One tryptophan stood out in this site, a broad aromatic side chain on a greasy helix near the start of the target. The rest of the site was mostly loops and strands, where methionines and a histidine mixed with charged residues. The target was the YtkA-like domain-containing protein from Kurthia zopfii, and the binder was a minibinder of 77 residues in three helices.

Here is the target: MMKKWAILLFLVATILAGCTDKGEKVQAEPSTMIEVKVDYLVDEKQPFKKELPLSVHVTQGKEDVDDATSVKFEIWNSGEREQGKQYDAKLKGKGVYEAAVPIAKEGVYYVYAHTEARGLHVMPKKQFIIGNPDLKKVKKE

And here is the starting binder: SIRKIIRIIRLVIRIAEFIRRMLQQYKEQGGEEYPEKYLDKLMKRYYNIVRKAFPDEKYDGLIDALFEIVYIILANQ

Predicted structure:
């Protein structure tokens, strides 16, 4: 019985003593434990054009992430992922990364935004419906 | 000091939960190399952060033991 009280008093004393421990910077920066978010800035339904504009906004908390190690769009037509291609995105500013991706035919496409930033890897997937494809032929991916 | 030991333990617990969430996110997004490669990368990064935050060598054993426990827990999910 005495030992539980002694332990509690010891813990309280160490808590109070710690308020004076100023001579040492003991910290992990808060941003090291904040997730990186990657949000698509382009809508799912797109007209059929020679190029598809792809754009993502990369953030960490309230900060725009301008120093991603890489942002690469992997894009493929539904059912044809082995023929998919990767395109490097370029920083436009304020955490926005963009690429224009050539599109040869109408269809349902899938994109991964492979993002390496702040030591984390985040790869959101988004479906794009380009033009007026025959939805009966779509492979869910 | 005992206060620094408590701070190290609390920090490693927060790190473990964060790594768990990042692994879950990576798996949900379809990352195929999630179990070993990404976990190892995250463990190394946060181990180095804790070592830099508490550089006194007397904490090395504690930090090593805590990260070994975290790895066992996370690798066996």
């Amino acid at each position: 019985m005495m030992k539980k009280w002694a332990i509690l008093l010891f813990l309280v004393a160490t808590i109070l003593a710690g308020c004076t421990d100023k001579g040492e910077k003991v910290q992990a920066e808060p941003s090291t434990m904040i997730e990186v978010k990657v949000d698509y800035l382009v809508d799912e339904k797109q007209p059929f054009k020679k190029e598809l504009p792809l754009s993502v906004h990369v953030t960490q908390g309230k900060e725009d992430v301008d120093d991603a190690t890489s942002v690469k769009f992997e894009i493929w037509n539904s059912g044809e992922r082995e023929q998919g291609k990767q395109y490097d995105a370029k920083l436009k500013g304020k955490g926005v990364y963009e690429a224009a991706v050539p599109i040869a035919k109408e269809g349902v496409y899938y994109v991964y935004a492979h993002t390496e930033a702040r030591g984390l890897h985040v790869m959101p997937k988004k479906q794009f419906i380009i033009g007026n494809p025959d939805l009966k032929k779509v492979k869910k991916e | 000091s005992i206060r620094k030991i408590i701070r190290i333990i609390r920090l490693v617990i927060r790190i473990a939960e964060f790594i768990r969430r990042m692994l879950q996110q990576y798996k949900e997004q379809g990352g195929e190399e999630y179990p070993e490669k990404y976990l190892d990368k995250l463990m190394k990064r946060y181990y180095n952060i804790v070592r830099k935050a508490f550089p006194d060598e007397k904490y090395d054993g504690l930090i090593d033991a805590l990260f070994e426990i975290v790895y066992i827990i996370l690798a066996n999910q």

Every structure was predicted, and every binding outcome came from those predictions rather than from measurement.

At the outset, the binder's first helix laid Phe18 against target Met33, Ile34, Glu35 and Leu120, and Tyr26 against target His121. Its second helix paired Lys41 with target Glu116, while Arg45 and Tyr46 hydrogen-bonded to the target's backbone. A script chose the mutations, and each variant was compared with its parent, the best design up to that point.

We begin with p.Met22Arg and p.Glu36Leu, which together scored above the parent. On helix 1, binder Met22 had rested against target Glu35 and Leu120. Arginine kept the leucine contact and formed a salt bridge with the glutamate, as suits a long side chain with a positive tip. Position 36, on helix 2, had no lasting contact either way. The bridge was the likelier explanation, though it was not isolated, and both mutations were carried forward.

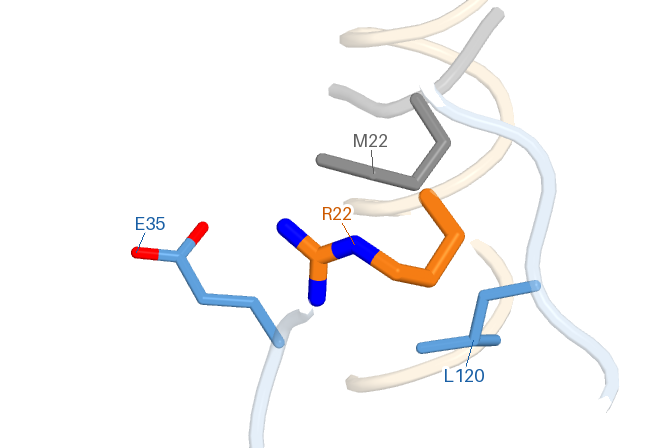
Here is p.Met22Arg, with the old side chain in gray, the new in orange, and target Glu35 and Leu120 in blue. Dashes in these pictures mark polar contacts in a single prediction; the text counts only contacts that most of the models share.

With p.Lys4Glu, p.Asp40Glu and p.Ala53Lys, computed binding went down. Reversing the charge of binder Lys4 removed its salt bridge to target Glu24, and may have introduced repulsion. On helix 2, position 53 lost its faint contact with target Val26 and Gln27, while position 40 stayed clear of the target. The binder also shifted, and the parent was kept.

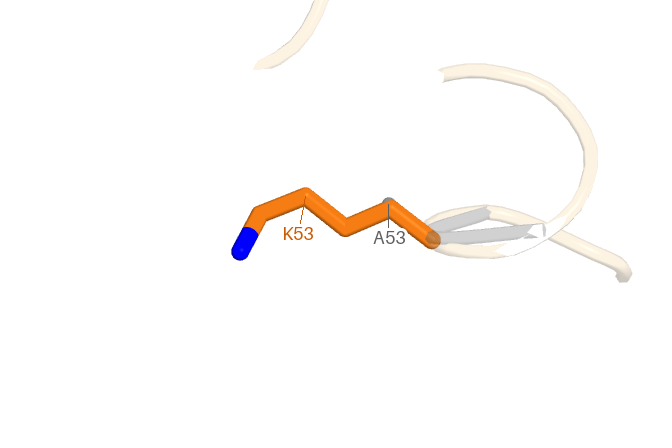
This is p.Ala53Lys, with the old binder laid onto the new pose and no target residue near enough to draw.

A variant combining p.Lys41Tyr, p.Lys52Thr and p.Ala53Tyr scored far below the parent. All three lay on helix 2. Binder Tyr41 hydrogen-bonded to the backbone of target Gly119, but gave up the lysine's salt bridge to target Glu116. That was plausibly a poor trade, although the other mutations, which altered only glancing contacts around target Gln27, may have contributed.

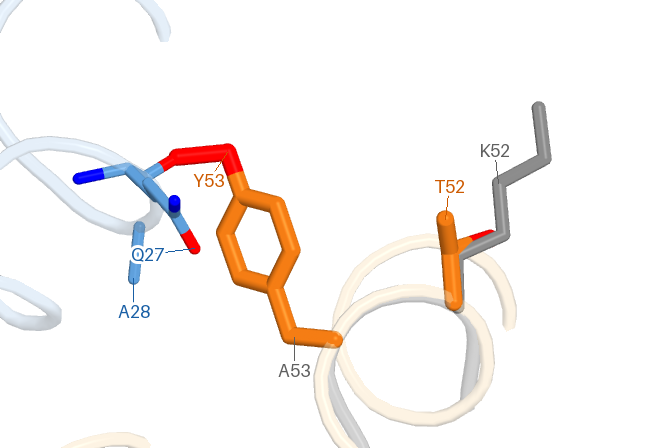
Mutations p.Ala53Tyr and p.Lys52Thr appear by target Gln27 and Ala28, with the old binder laid onto the new pose.

Next came p.Gln29Asn, p.Gly31Ala and p.Tyr38Gln, which were predicted to boost binding. At the end of helix 1, Asn29 kept the glutamine's hydrogen bonds to target Tyr112 and Met123 and added a backbone bond to target Lys125. In the following loop, Ala31 set its methyl group against target Tyr112 and Met123, where glycine had only grazed the methionine. Binder Gln38 still touched target His121 but lost the tyrosine's bond to its backbone. As the pose shifted, binder Tyr26 bonded to both the backbone and the side chain of that histidine. A closer overall fit may explain the gain, and this became the parent.

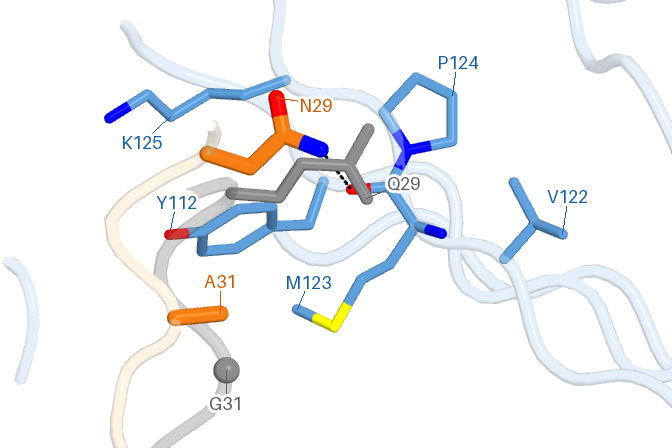
Here p.Gln29Asn and p.Gly31Ala are shown with target Tyr112, Val122, Met123, Pro124 and Lys125.

After p.Arg20Trp and p.Tyr26His, both on helix 1, predicted affinity was much lower. Binder His26 retained the packing against target His121 and Met123 and the bond to the His121 backbone, but lost the bond to its side chain, perhaps for lack of reach. Position 20 made no persistent contact, yet an indirect effect of the bulky tryptophan could not be excluded.

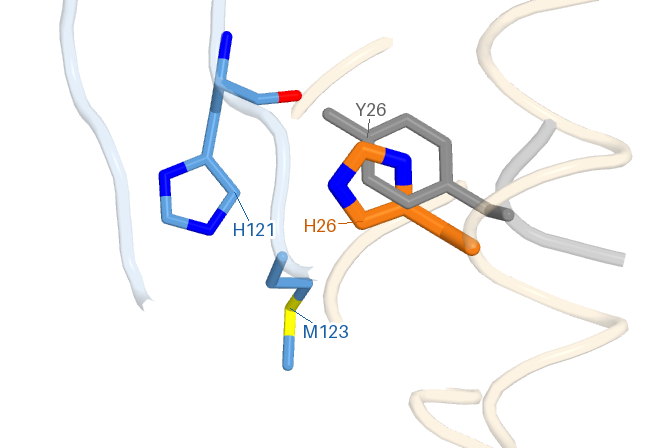
This view shows p.Tyr26His beside target His121 and Met123.

The pair p.Ile6Val and p.Leu11Pro was predicted to be harmless. Binder Val6 remained on target Leu16 and also met Cys19, while binder positions 11 and 14 lost touch with target Met33. Proline usually strains a helix, but helix 1 apparently accommodated it here. With no gain, the parent stayed.

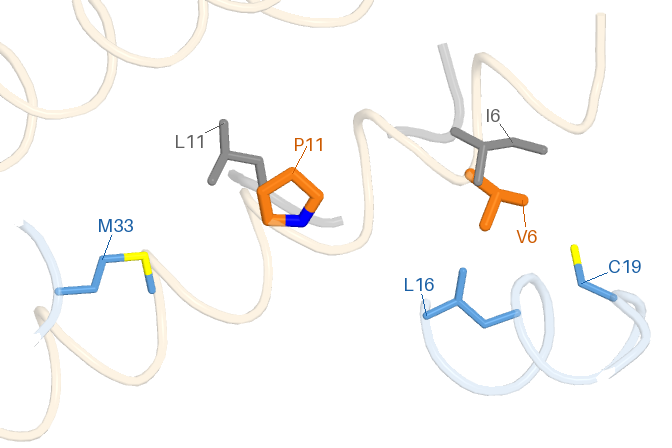
Mutations p.Ile6Val and p.Leu11Pro are drawn with target Leu16, Cys19 and Met33.

On helix 3, p.Ala65Glu scored about level with the parent. The alanine had made no regular contact, whereas glutamate formed a salt bridge with target Lys4. The binder moved, gaining contacts along the target's helix, while its Tyr46 left target Met33. So a new salt bridge did not guarantee progress, and the mutation was dropped.

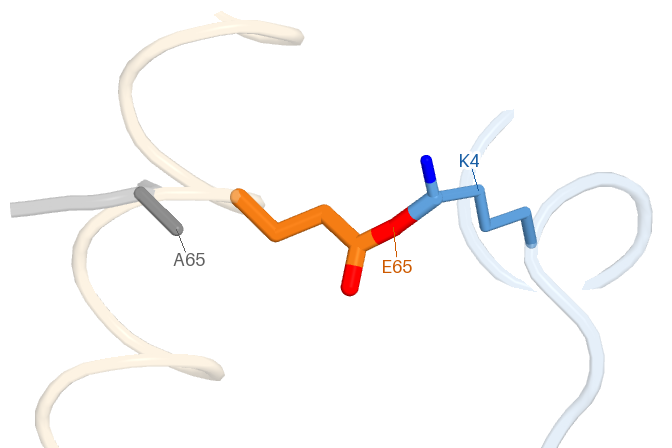
Here is p.Ala65Glu next to target Lys4.

Together, p.Phe18Leu, p.Tyr46Phe and p.Ile73Leu were predicted to be very harmful. The variant could not be placed reliably on the target, so we know only what was disturbed. Binder Phe18 had spanned the patch around target Met33, binder Tyr46 had bonded to the backbone of target Thr32, and binder Ile73 had touched target Trp5. Losing the ring at 18 or the hydroxyl at 46 could each have mattered.

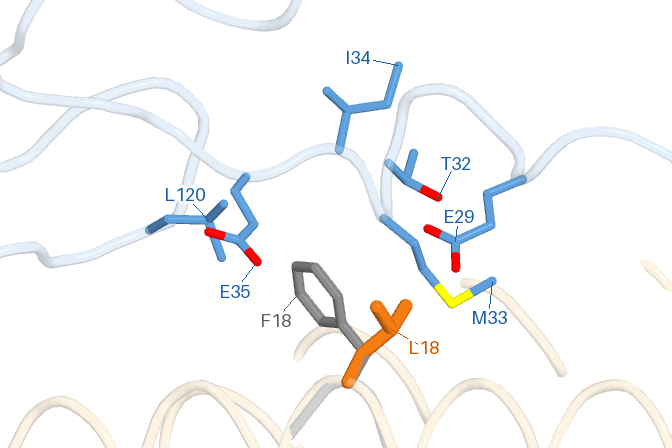
Laid onto the earlier pose, p.Phe18Leu appears among target residues including Met33, Ile34, Glu35 and Leu120.

Under p.Ala16Met, p.Phe18Lys and p.Ala31Leu, computed binding went down sharply, again without a trustworthy pose. Lysine put a charge where the binder's nonpolar ring had been. Larger side chains also replaced the alanines that had nestled against target Trp5 and against target Tyr112 and Met123, so crowding was another possible cause.

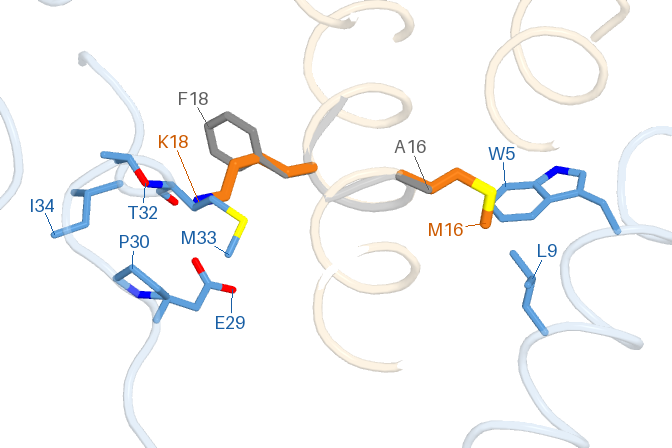
Mutations p.Phe18Lys and p.Ala16Met are laid onto the earlier pose near target Trp5, Leu9, Met33 and Ile34.

The variant with p.Ile15Glu, p.Phe18Tyr and p.Arg21Glu scored far below the parent, and its placement was uncertain. Binder Ile15 had leaned on target Met33, and binder Arg21 had brushed target Glu35. Glutamate would seem ill suited to either neighbor, one greasy and one acidic, but the simultaneous change at 18 left the cause unresolved.

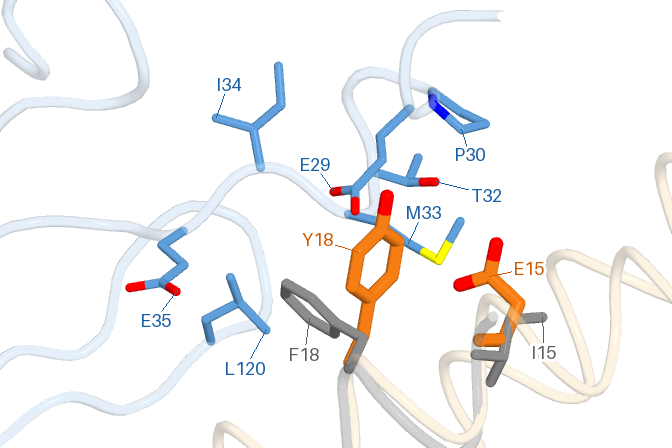
Laid onto the earlier pose, p.Phe18Tyr and p.Ile15Glu are shown by target Met33, Ile34, Glu35 and Leu120.

By itself, p.Lys37Pro was predicted to diminish binding greatly. Binder Lys37 had no lasting hold on the target, so contacts did not explain why no convincing complex emerged. Proline lacks the backbone hydrogen that a helix uses for bonding, and at this position it may have distorted helix 2.

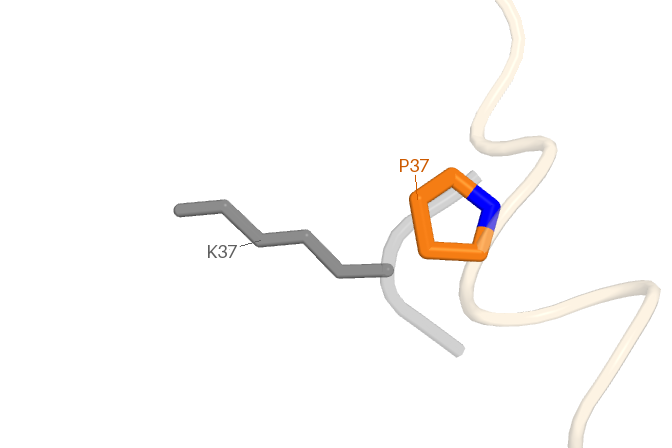
This is p.Lys37Pro, with no target residue close enough to show.

With p.Arg10Ser, predicted affinity was essentially unchanged. The arginine, on helix 1, had only skimmed target Ala17, and the shorter serine found no regular partner. There was apparently little to lose, and the parent remained.

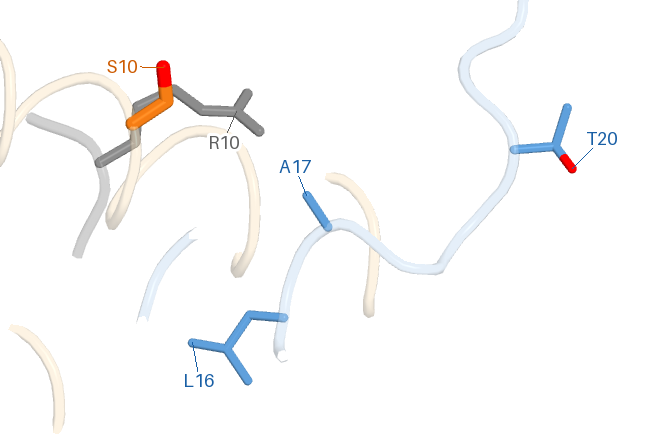
Here p.Arg10Ser appears with target Leu16, Ala17 and Thr20.

Then p.Pro35Val was predicted to be helpful. Neither residue, near the start of helix 2, held on to the target, but binder Gly30 in the preceding loop gained a backbone hydrogen bond to target Tyr112. Removing the rigid proline may have let that loop settle. This variant became the parent.

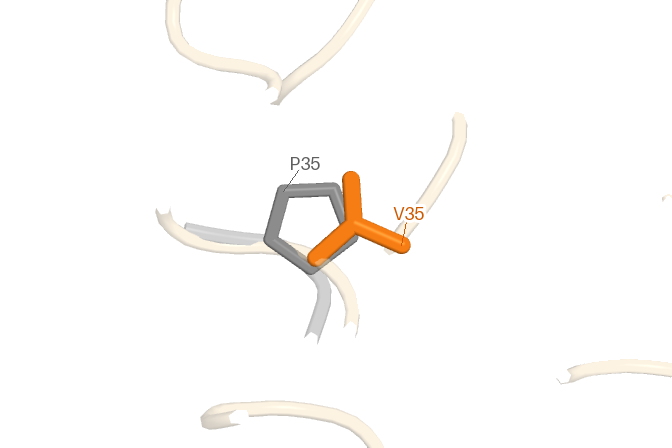
This view shows p.Pro35Val, with no target residue within drawing distance.

For p.Phe18Met with p.Ile73Phe, computed binding went down. Binder Met18 held target Met33 but let go of Ile34, Glu35 and Leu120, and binder Tyr46 stopped packing against target Thr32. Position 73 touched target Trp5 before and after, which made the reduced coverage at 18 the likelier cause.

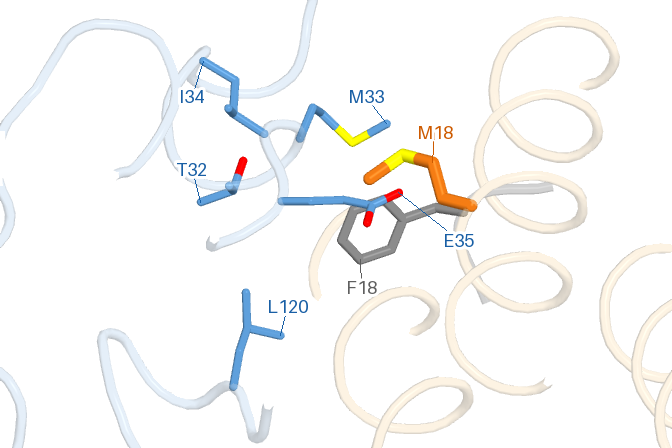
Mutation p.Phe18Met is drawn with target Thr32, Met33, Ile34, Glu35 and Leu120.

When p.Phe18Ile came with p.Val70Ala, predicted affinity was far lower. The branched isoleucine reached only target Met33, the pose shifted, and binder Ile6 left target Leu16. Being hydrophobic was apparently not enough at 18. Position 70, on helix 3, stayed off the interface, though shrinking it might have loosened the binder's fold.

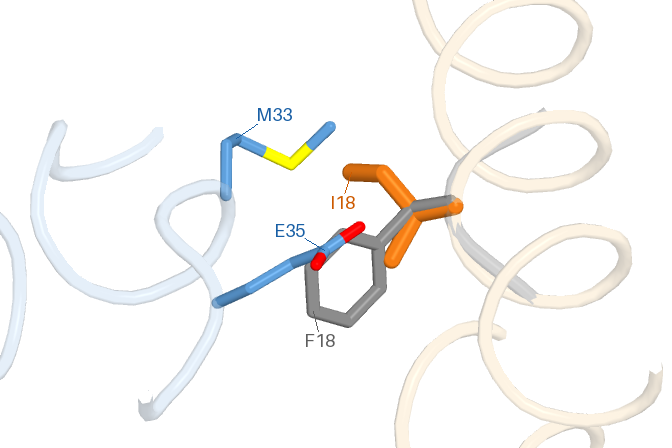
Here is p.Phe18Ile by target Met33 and Glu35, with the old binder laid onto the new pose.

Alone, p.Phe18Tyr scored far below the parent. The only addition was a hydroxyl, yet the ring kept just target Met33, and binder Arg22 lost its salt bridge to target Glu35. The patch probably offered that polar group too little room or no suitable partner. Here the loss could be assigned to position 18 itself.

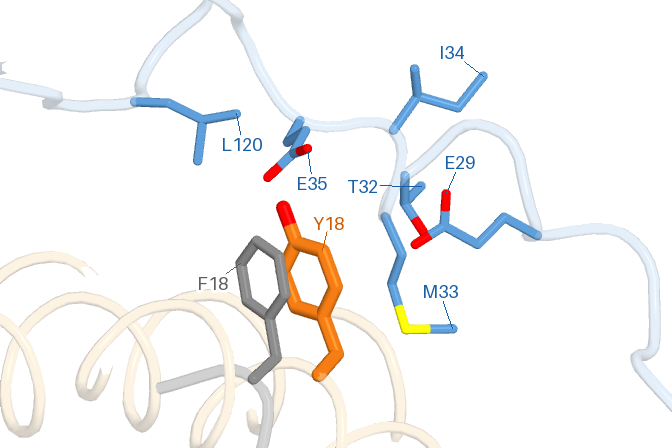
This is p.Phe18Tyr among target Glu29, Thr32, Met33, Ile34, Glu35 and Leu120.

The mutation p.Leu11Met left computed binding about where it was. Binder Leu11 had only grazed target Met33, and methionine made no stable contact. Binder Arg45 gained a bond to the backbone of target Gly119 without evident benefit, and the parent was retained.

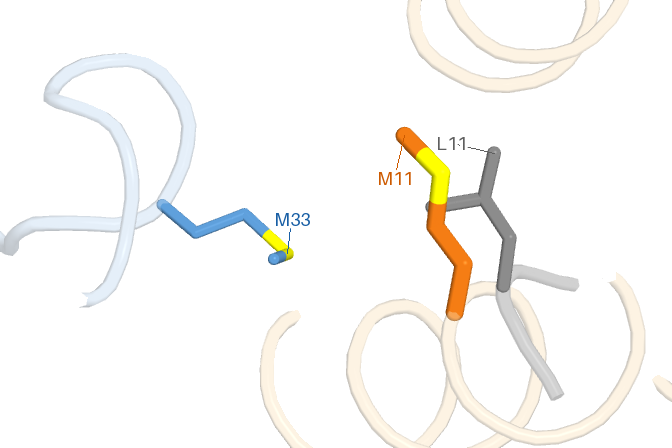
Here p.Leu11Met is shown beside target Met33.

Combining p.Phe18Met with p.Ile69Leu was predicted to diminish binding. Position 69, on helix 3, had no steady target partner before or after. Once more, binder Met18 kept only target Met33, and binder Tyr46 lost its packing against target Thr32. Seeing the same pattern with a different companion mutation strengthened the case against methionine.

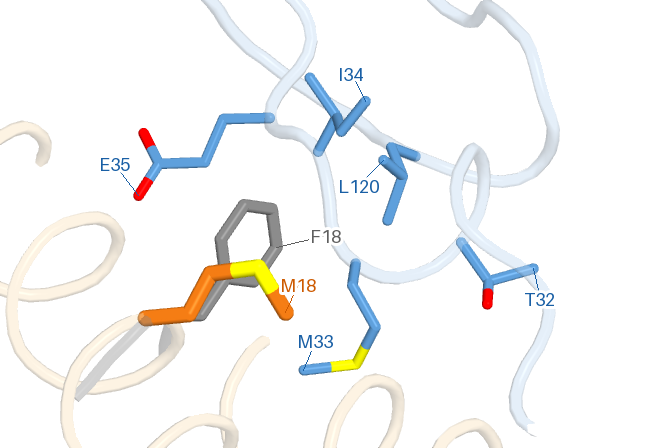
Target Thr32, Met33, Ile34, Glu35 and Leu120 are shown around p.Phe18Met.

The best design, then, was the one that emerged with p.Pro35Val, which also carried p.Met22Arg, p.Gln29Asn, p.Gly31Ala, p.Glu36Leu and p.Tyr38Gln. It scored far above the start, and its interface was predicted with confidence.

Here is its sequence: SIRKIIRIIRLVIRIAEFIRRRLQQYKENGAEEYVLKQLDKLMKRYYNIVRKAFPDEKYDGLIDALFEIVYIILANQ

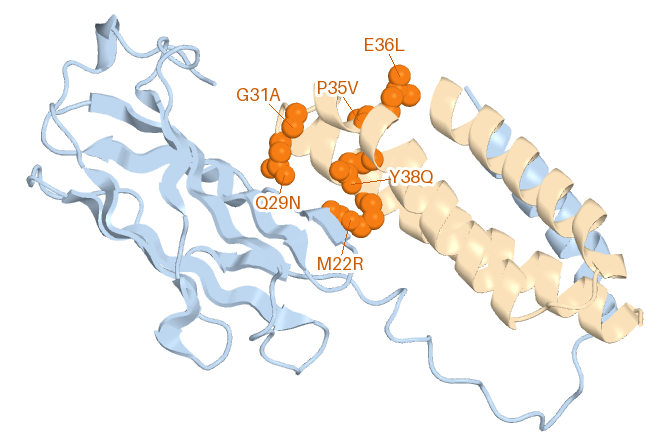
The whole final complex shows the target in pale blue, the binder in pale orange, and side chains that differ from the start as orange spheres.

So what did this target want? Most clearly, the predictions favored phenylalanine at binder position 18, a flat, nonpolar ring covering target Met33, Ile34, Glu35 and Leu120. On the less direct evidence of combined mutations, they favored positive side chains at 22 and 41, facing target Glu35 and Glu116, and tyrosines at 26 and 46, hydrogen-bonding to target His121 and Thr32. Near target Tyr112 and Met123, they favored the compact Asn29 and Ala31 in the binder, with valine rather than proline at 35. Binder positions 10, 11 and 65 tolerated the changes tried.

The predictions argued against proline at 37, and more tentatively against acidic residues facing the target's glutamates or Met33. Above all, they argued against replacing binder Phe18, since every variant that did so had lower predicted affinity, even when the difference was a single hydroxyl.